The target was the divalent-cation tolerance protein CutA from Nitrososphaerota.

Target sequence: MSKAKAVIVVSTFSTEESAAEIGKKLVEKGLCACVNFTKIRSIYSWKGRVEDQPEYIAFFKVAKGSAKALKEELARVHPYDVPEIVEIKMSDVSKPYLSWLVDAESAHRVAKKRDHPSKR

Starting nanobody, numbered sequentially along the chain: QVQLQESGGGLVQPGGSLRLSCAASGRSISSDTMSWFRQAPGKEREFVAVANWRKGNTFYADSVQGRFTVSRDDAKNTVYLQMNSLKPEDTAVYYCAIQPSKPFAAGDIYWGQGTQVTVSA

A model of the two together, with the target as the first chain:
Amino acid sequence: MSKAKAVIVVSTFSTEESAAEIGKKLVEKGLCACVNFTKIRSIYSWKGRVEDQPEYIAFFKVAKGSAKALKEELARVHPYDVPEIVEIKMSDVSKPYLSWLVDAESAHRVAKKRDHPSKR
Amino acid sequence: QVQLQESGGGLVQPGGSLRLSCAASGRSISSDTMSWFRQAPGKEREFVAVANWRKGNTFYADSVQGRFTVSRDDAKNTVYLQMNSLKPEDTAVYYCAIQPSKPFAAGDIYWGQGTQVTVSA
């Protein structure tokens, strides 16, 4: 039998503050259930130099059926031109956590009242 | 050497407006990501706004959405933060920041020294 599925969408940010504010907005829109983020060191080549820079890695927990919408909005608002946006399959997810994840996304969407014409 | 100089802060009554300026020297800002942050006394620094001019997008913190607007004047190499409908909660030191053009990752972040905005009767 098929199972409900969830994924992790990974992205990185230059500051903790942008990760937090963008993450909050995406959760509030019901585009993911939660986001965790932490400081990391990123080592990469750029213009002939090896860079060693702090970044903030974010793990967005999202139902598989919402992942496309999450990735599209993240790409739209992300400060980087070509941000890291990587979907990681969750090979197994405990049933209570998966249920919470799906319910959390739906609760934000249902609870949010839309004000269409007068607020564009 | 890249330098950022903020100006335009001050004391204003609730409901008032201010325009902050962030003048850059040492590089053209036309291809940079430009951001505004703020820090109130005893609080963590928080994000206010970011503009990626190459990508053509801006993003605002929920607390300022609809009240604050980022703009730029490329001829003056200056970014602005227009702040309308100011509230006491907007009281903070405001910082601009630029990140040189790296399309895919963080690079050096250059910070201004900050300008004080105080909203009180």

All structures and binding effects described here were computed, and none was measured.

## Variant 1

With asparagine in place of Arg54, tyrosine in place of Asn57 and leucine in place of Phe104, the nanobody's predicted affinity fell sharply. In CDR2, Arg54 had formed a salt bridge with target Asp81, and Asn57 had hydrogen-bonded to the backbone of target Arg76. In CDR3, Phe104 had rested against target Tyr44 and Trp46. The variant could not be placed reliably, and the starting design remained the incumbent.

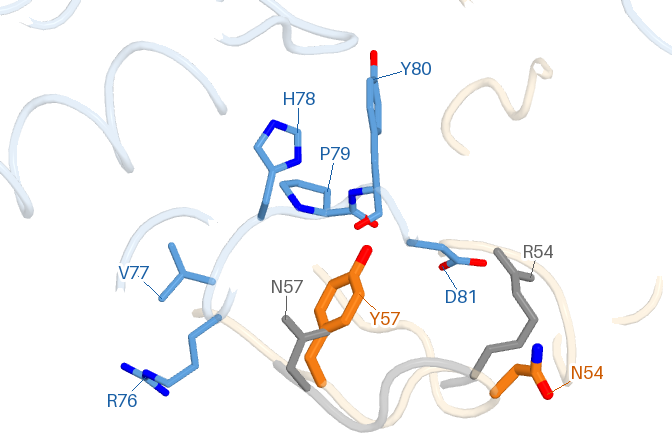
Tyr57 and Asn54, overlaid on the earlier pose near target Arg76 and Asp81, with old side chains gray, new ones orange and target residues blue. The close-ups each come from a single predicted structure, whose polar contacts are dashed; some don't hold up in repeat predictions, and the text doesn't count them.

## Variant 2

Arginine in place of Lys102, glycine in place of Ala105 and asparagine in place of Ile109, all in CDR3, were predicted to weaken binding. Arginine kept lysine's hydrogen bond to target Tyr44 and salt bridge with target Glu51, but packed less extensively. Glycine gave up alanine's contact with Tyr44, position 109 stayed peripheral, and binder Phe104 left target Trp46. Reduced packing against these rings may explain the loss.

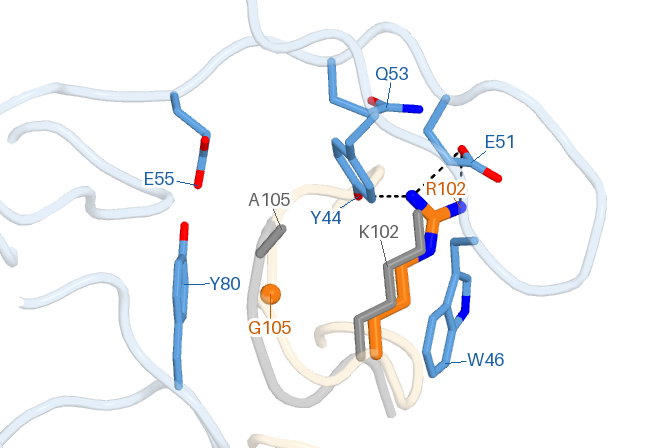
Arg102 and Gly105 with target Tyr44, Trp46 and Glu51.

## Variant 3

Methionine in place of Phe59, valine in place of Ser101 and tyrosine in place of Gly107 underperformed by a wide margin in silico. Phe59, in CDR2, had lain against target Glu21, Ile22, Lys25 and Val77, a helical surface suited to a broad hydrophobic ring. The two CDR3 residues had only grazed the target. Without a dependable pose, lost packing could not be distinguished from crowding.

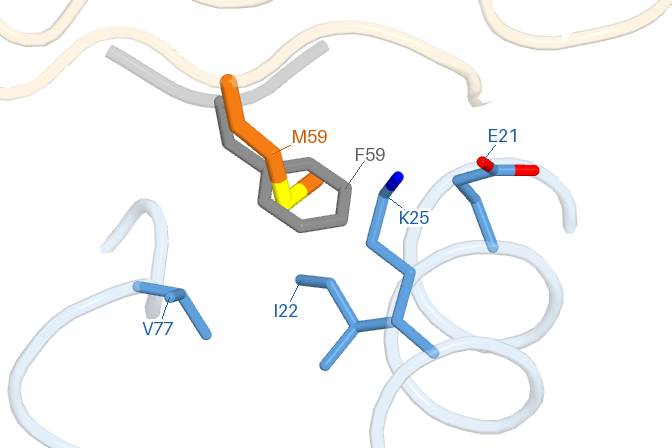
Methionine in place of Phe59, with target Glu21, Ile22, Lys25 and Val77.

## Variant 4

The predicted effect of serine in place of Arg54, glutamine in place of Gly107 and phenylalanine in place of Ile109 was strongly negative. Serine removed the charge that had paired with target Asp81, while the other substitutions enlarged residues at the interface's edge. No credible complex emerged to show which mattered.

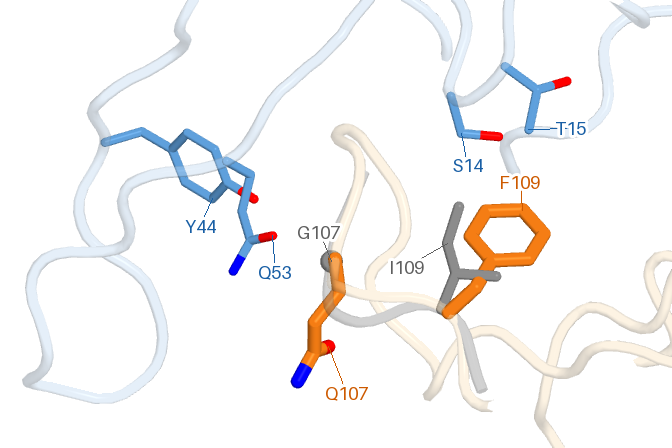
Phe109 and Gln107 with target Ser14, Thr15, Tyr44 and Gln53.

## Variant 5

Isoleucine in place of Thr33, in CDR1, was predicted to strengthen binding. Threonine had scarcely reached target Pro79, whereas isoleucine packed against both Pro79 and Tyr80. A larger, nonpolar side chain probably covered these rings better. Binder Ser101 also gained a hydrogen bond to target Asp81, although binder Ala105 and Ala106 loosened their hold on target Tyr44. This variant became the incumbent.

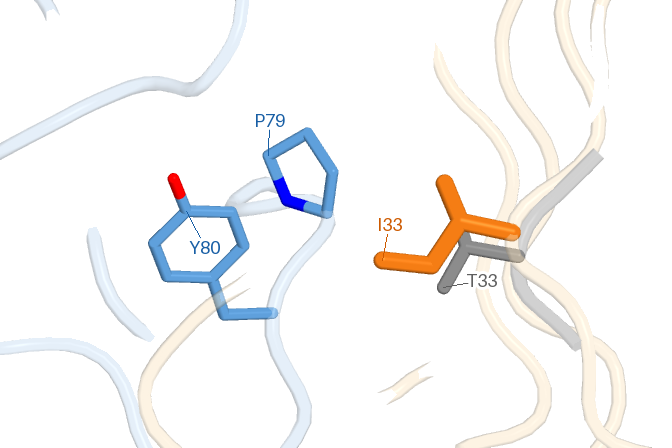
Isoleucine in place of Thr33, with target Pro79 and Tyr80.

## Variant 6

With tyrosine in place of Asn57 as the only substitution, predicted affinity fell steeply. In the incumbent, asparagine had hydrogen-bonded to the backbone of target Arg76, Val77 and His78, where a helix ends. Tyrosine leaned on Arg76 and Val77 without those bonds. The exposed backbone apparently needed a compact polar partner, and a ring was a poor exchange.

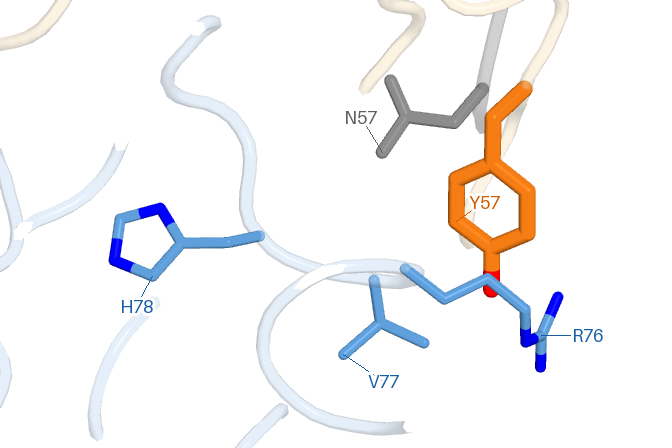
Tyrosine in place of Asn57, with target Arg76, Val77 and His78.

## Variant 7

Glycine in place of Arg54, serine in place of Ala105 and aspartate in place of Ala106 were computed to be highly unfavorable. The salt bridge to target Asp81 was again removed. Ala105 had made only glancing contact, but Ala106 had packed against target Tyr80, where burying a charge could be costly. These explanations stayed tentative because the binding mode was unresolved.

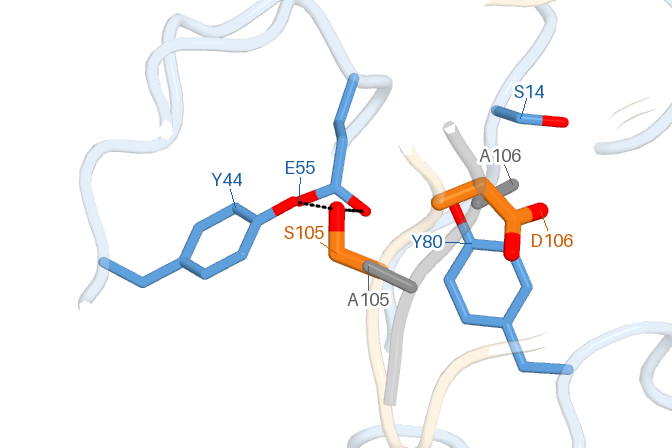
Asp106 and Ser105 with target Ser14, Tyr44, Glu55 and Tyr80.

## Variant 8

Histidine in place of Phe59, tyrosine in place of Phe104 and isoleucine in place of Ala105 were predicted to weaken binding greatly. Of phenylalanine's helical patch, the smaller, more polar His59 kept only target Val77. Tyr104 moved from target Tyr44 and Trp46 to Val82, while Ile105 settled against Tyr44. Lost coverage of the helices was a plausible cause, though the CDR3 changes could also have contributed.

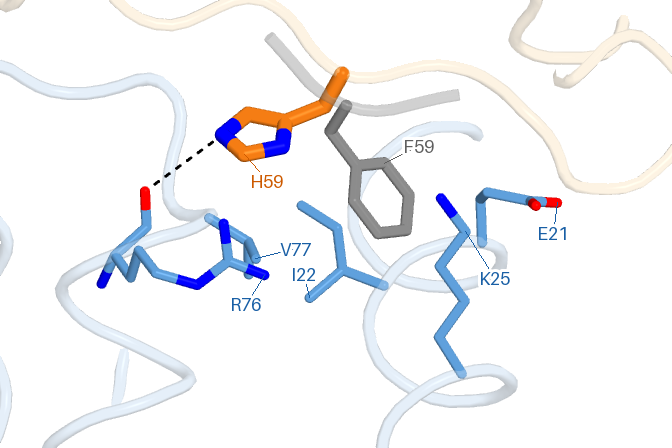
Histidine in place of Phe59, with target Glu21, Ile22, Lys25 and Val77.

## Variant 9

Histidine in place of Ala105 left predicted affinity essentially unchanged. Unlike alanine, it packed against target Tyr44 and hydrogen-bonded to target Glu55. However, binder Phe104 left Tyr44 for target Val82, and binder Pro103 lost its backbone bonds to target Asp81 and Val82. Gains and losses seemed to cancel, and the incumbent stayed.

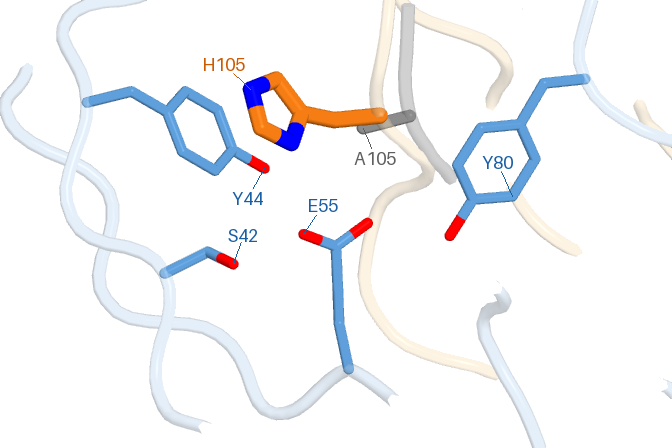
Histidine in place of Ala105, with target Tyr44 and Glu55.

## Variant 10

Phenylalanine in place of Lys102 underperformed in silico. The ring still packed against target Tyr44 and Trp46, but could reproduce neither the hydrogen bond to Tyr44 nor the salt bridge with target Glu51. This suggested that the site favored a long side chain with a positive tip over hydrophobic bulk alone.

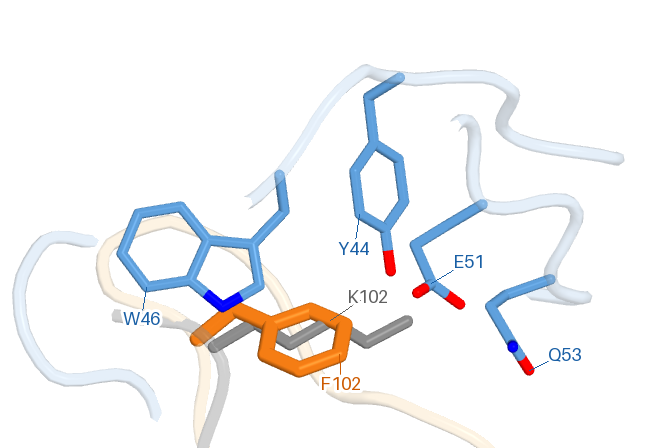
Phenylalanine in place of Lys102, with target Tyr44, Trp46 and Glu51.

## Variant 11

The predicted effect of leucine in place of Asn52, in CDR2, was severely negative. Asparagine had hydrogen-bonded to target Asp81 and the backbone of target Pro79. Leucine is similar in size but has no polar side-chain group. Although no trustworthy pose was obtained, this single substitution suggested that those bonds anchored the nanobody.

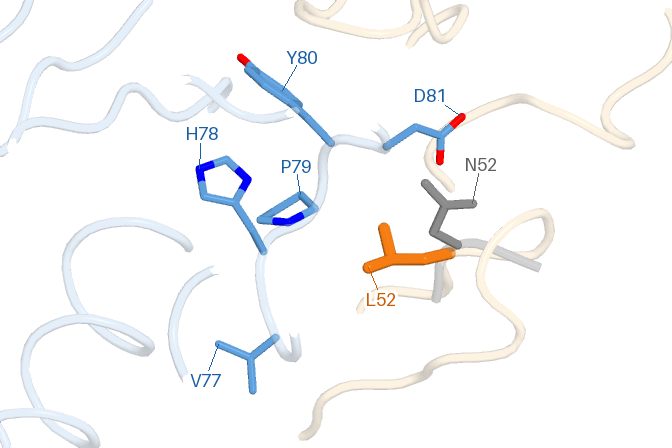
Leucine in place of Asn52, with target Pro79 and Asp81.

## Variant 12

Valine in place of Met34, arginine in place of Lys102 and histidine in place of Ala105 together outperformed the incumbent in silico, and all were carried forward. Position 34, in CDR1, had no lasting target contact before or after. Arg102 preserved lysine's interactions with target Tyr44, Trp46 and Glu51, and His105 again engaged target Tyr44 and Glu55. Binder Ser101 gained a bond to the backbone of target Asp81.

Histidine alone had been neutral, and arginine had appeared in an unfavorable combination, so the gain could not be assigned to one substitution.

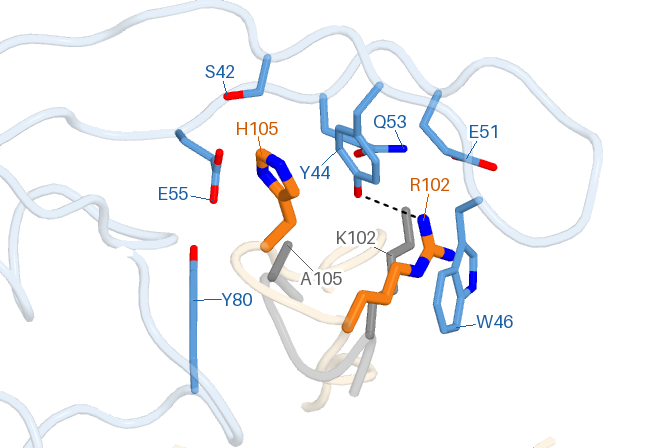
Arg102 and His105 with target Tyr44, Trp46, Glu51 and Glu55.

## Variant 13

With phenylalanine in place of Ile109, predicted affinity fell. Isoleucine had by now come to rest against target Ser14, and phenylalanine touched both Ser14 and Thr15. The contacts did not explain the decline, but showed that touching more of the target need not help.

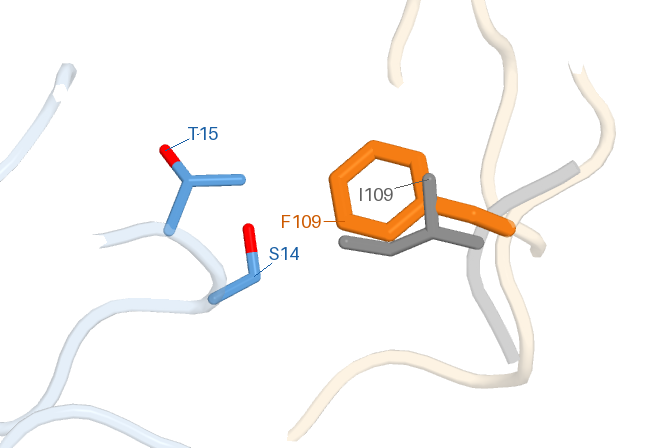
Phenylalanine in place of Ile109, with target Ser14 and Thr15.

## Variant 14

Threonine in place of Asn57, glutamate in place of Pro100 and glycine in place of Phe104 were computed to be favorable, giving a new incumbent. Thr57, small and polar, kept the bond to the backbone of target Arg76 and packed against Val77, though other backbone bonds were lost. In CDR3, Pro100 had made no stable contact, whereas Glu100 formed a salt bridge with target Lys47 and both packed against and hydrogen-bonded to target Trp46.

Gly104 gave up packing against target Val82 and Glu84 but retained the backbone bond to Val82. Glutamate's new interactions offered a plausible explanation, although it was never tested alone.

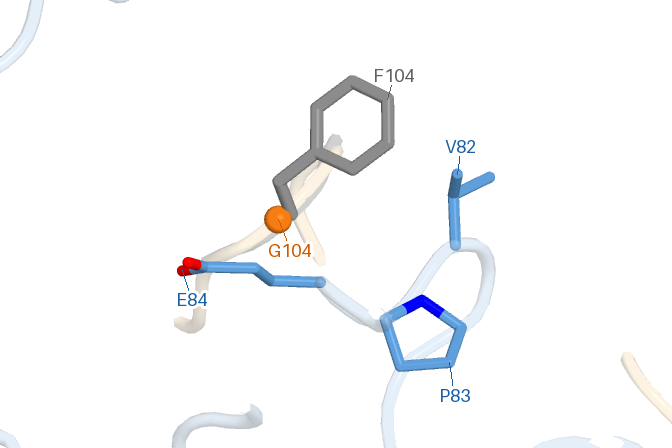
Glycine in place of Phe104, with target Val82, Pro83 and Glu84.

## Variant 15

Threonine in place of Ser28, valine in place of Ile29 and glutamate in place of Gln99 had no appreciable predicted effect. Both CDR1 positions remained without steady target contact. In CDR3, glutamate kept glutamine's hydrogen bond to target Ser14, consistent with either group being able to accept it. The substitutions were not retained.

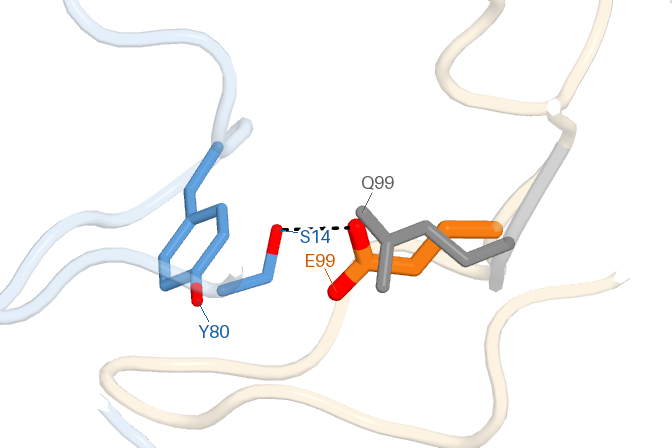
Glutamate in place of Gln99, with target Ser14 and Tyr80.

## Variant 16

Proline in place of Asp108, in CDR3, performed about as well as the incumbent in silico and was not adopted. A hydrogen bond to target Gln53 gave way to packing against the same residue. Either the bond contributed little or the packing compensated for it.

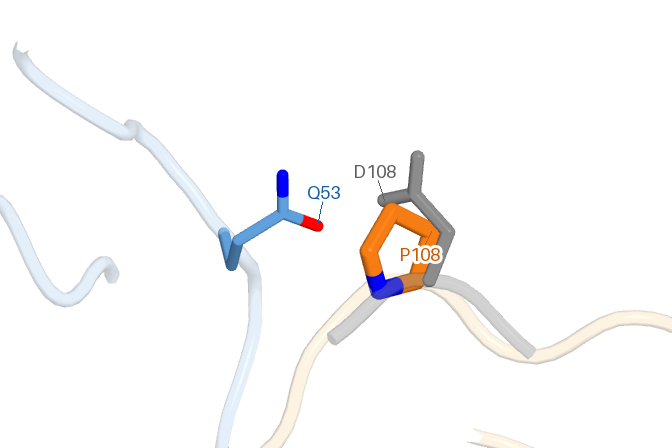
Proline in place of Asp108, with target Gln53.

## Variant 17

Arginine in place of Lys55, lysine in place of Phe59 and lysine in place of Arg102 were predicted to weaken binding drastically. In CDR2, Lys55 had hydrogen-bonded to the backbone of target Ala75, His78 and Tyr80. Arginine kept the Ala75 bond but otherwise turned to target Asp81, forming a salt bridge. Lys59 left the helical patch, Lys102 lacked the salt bridge with target Glu51, and framework Phe37 lost contact with target Thr15 and Glu17.

Lysine at 102 had served in earlier incumbents, so the CDR2 substitutions were the likelier causes.

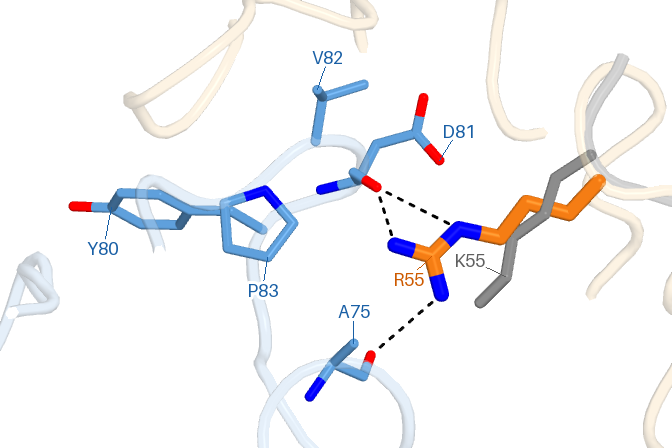
Arginine in place of Lys55, with the old binder overlaid on the new pose near target Ala75, Tyr80 and Asp81.

## The resulting design

Variant 14 was the best overall. It carried Ile33, Val34, Thr57, Glu100, Arg102, Gly104 and His105, had a confidently modelled interface, and far outperformed the starting nanobody in silico.

Final sequence: QVQLQESGGGLVQPGGSLRLSCAASGRSISSDIVSWFRQAPGKEREFVAVANWRKGTTFYADSVQGRFTVSRDDAKNTVYLQMNSLKPEDTAVYYCAIQESRPGHAGDIYWGQGTQVTVSA

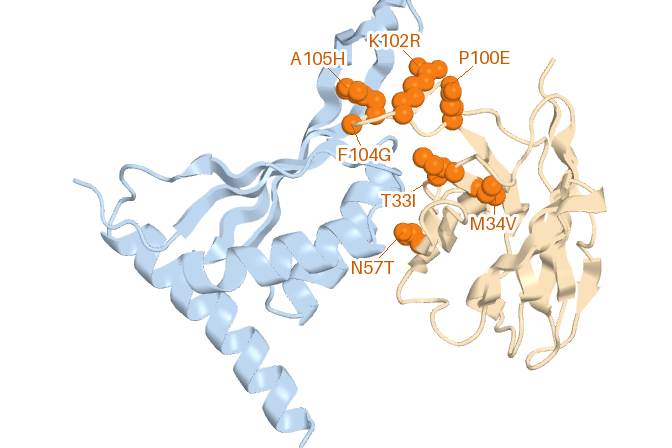
The final complex, with the target pale blue, the nanobody pale orange and side chains that differ from the start shown as orange spheres.

## What the predictions favored

Along the target stretch from Ala75 to Asp81, the predictions favored precise polar partners: binder Asn52, a small hydrogen-bonding residue at 57, and probably Lys55 and Arg54. Beside them, hydrophobic Ile33 covered target Pro79 and Tyr80.

On the target's helices, the favored designs kept Phe59, together with the untested framework contacts of Phe37, Arg45 and Phe47. Every replacement of Arg54 or Phe59 accompanied a large predicted loss, though always alongside other substitutions.

Around target Tyr44, Trp46 and Glu51, the predictions favored a long, positively charged residue at binder position 102. The best combination added Glu100 opposite target Lys47 and His105 opposite target Glu55, with Gly104 bonding through its backbone. Positions 99 and 108 tolerated the replacements tried.

The clearest substitutions to avoid were leucine at 52, tyrosine at 57 and phenylalanine at 102, each of which put nonpolar bulk where polar bonds had been, along with phenylalanine at the peripheral position 109.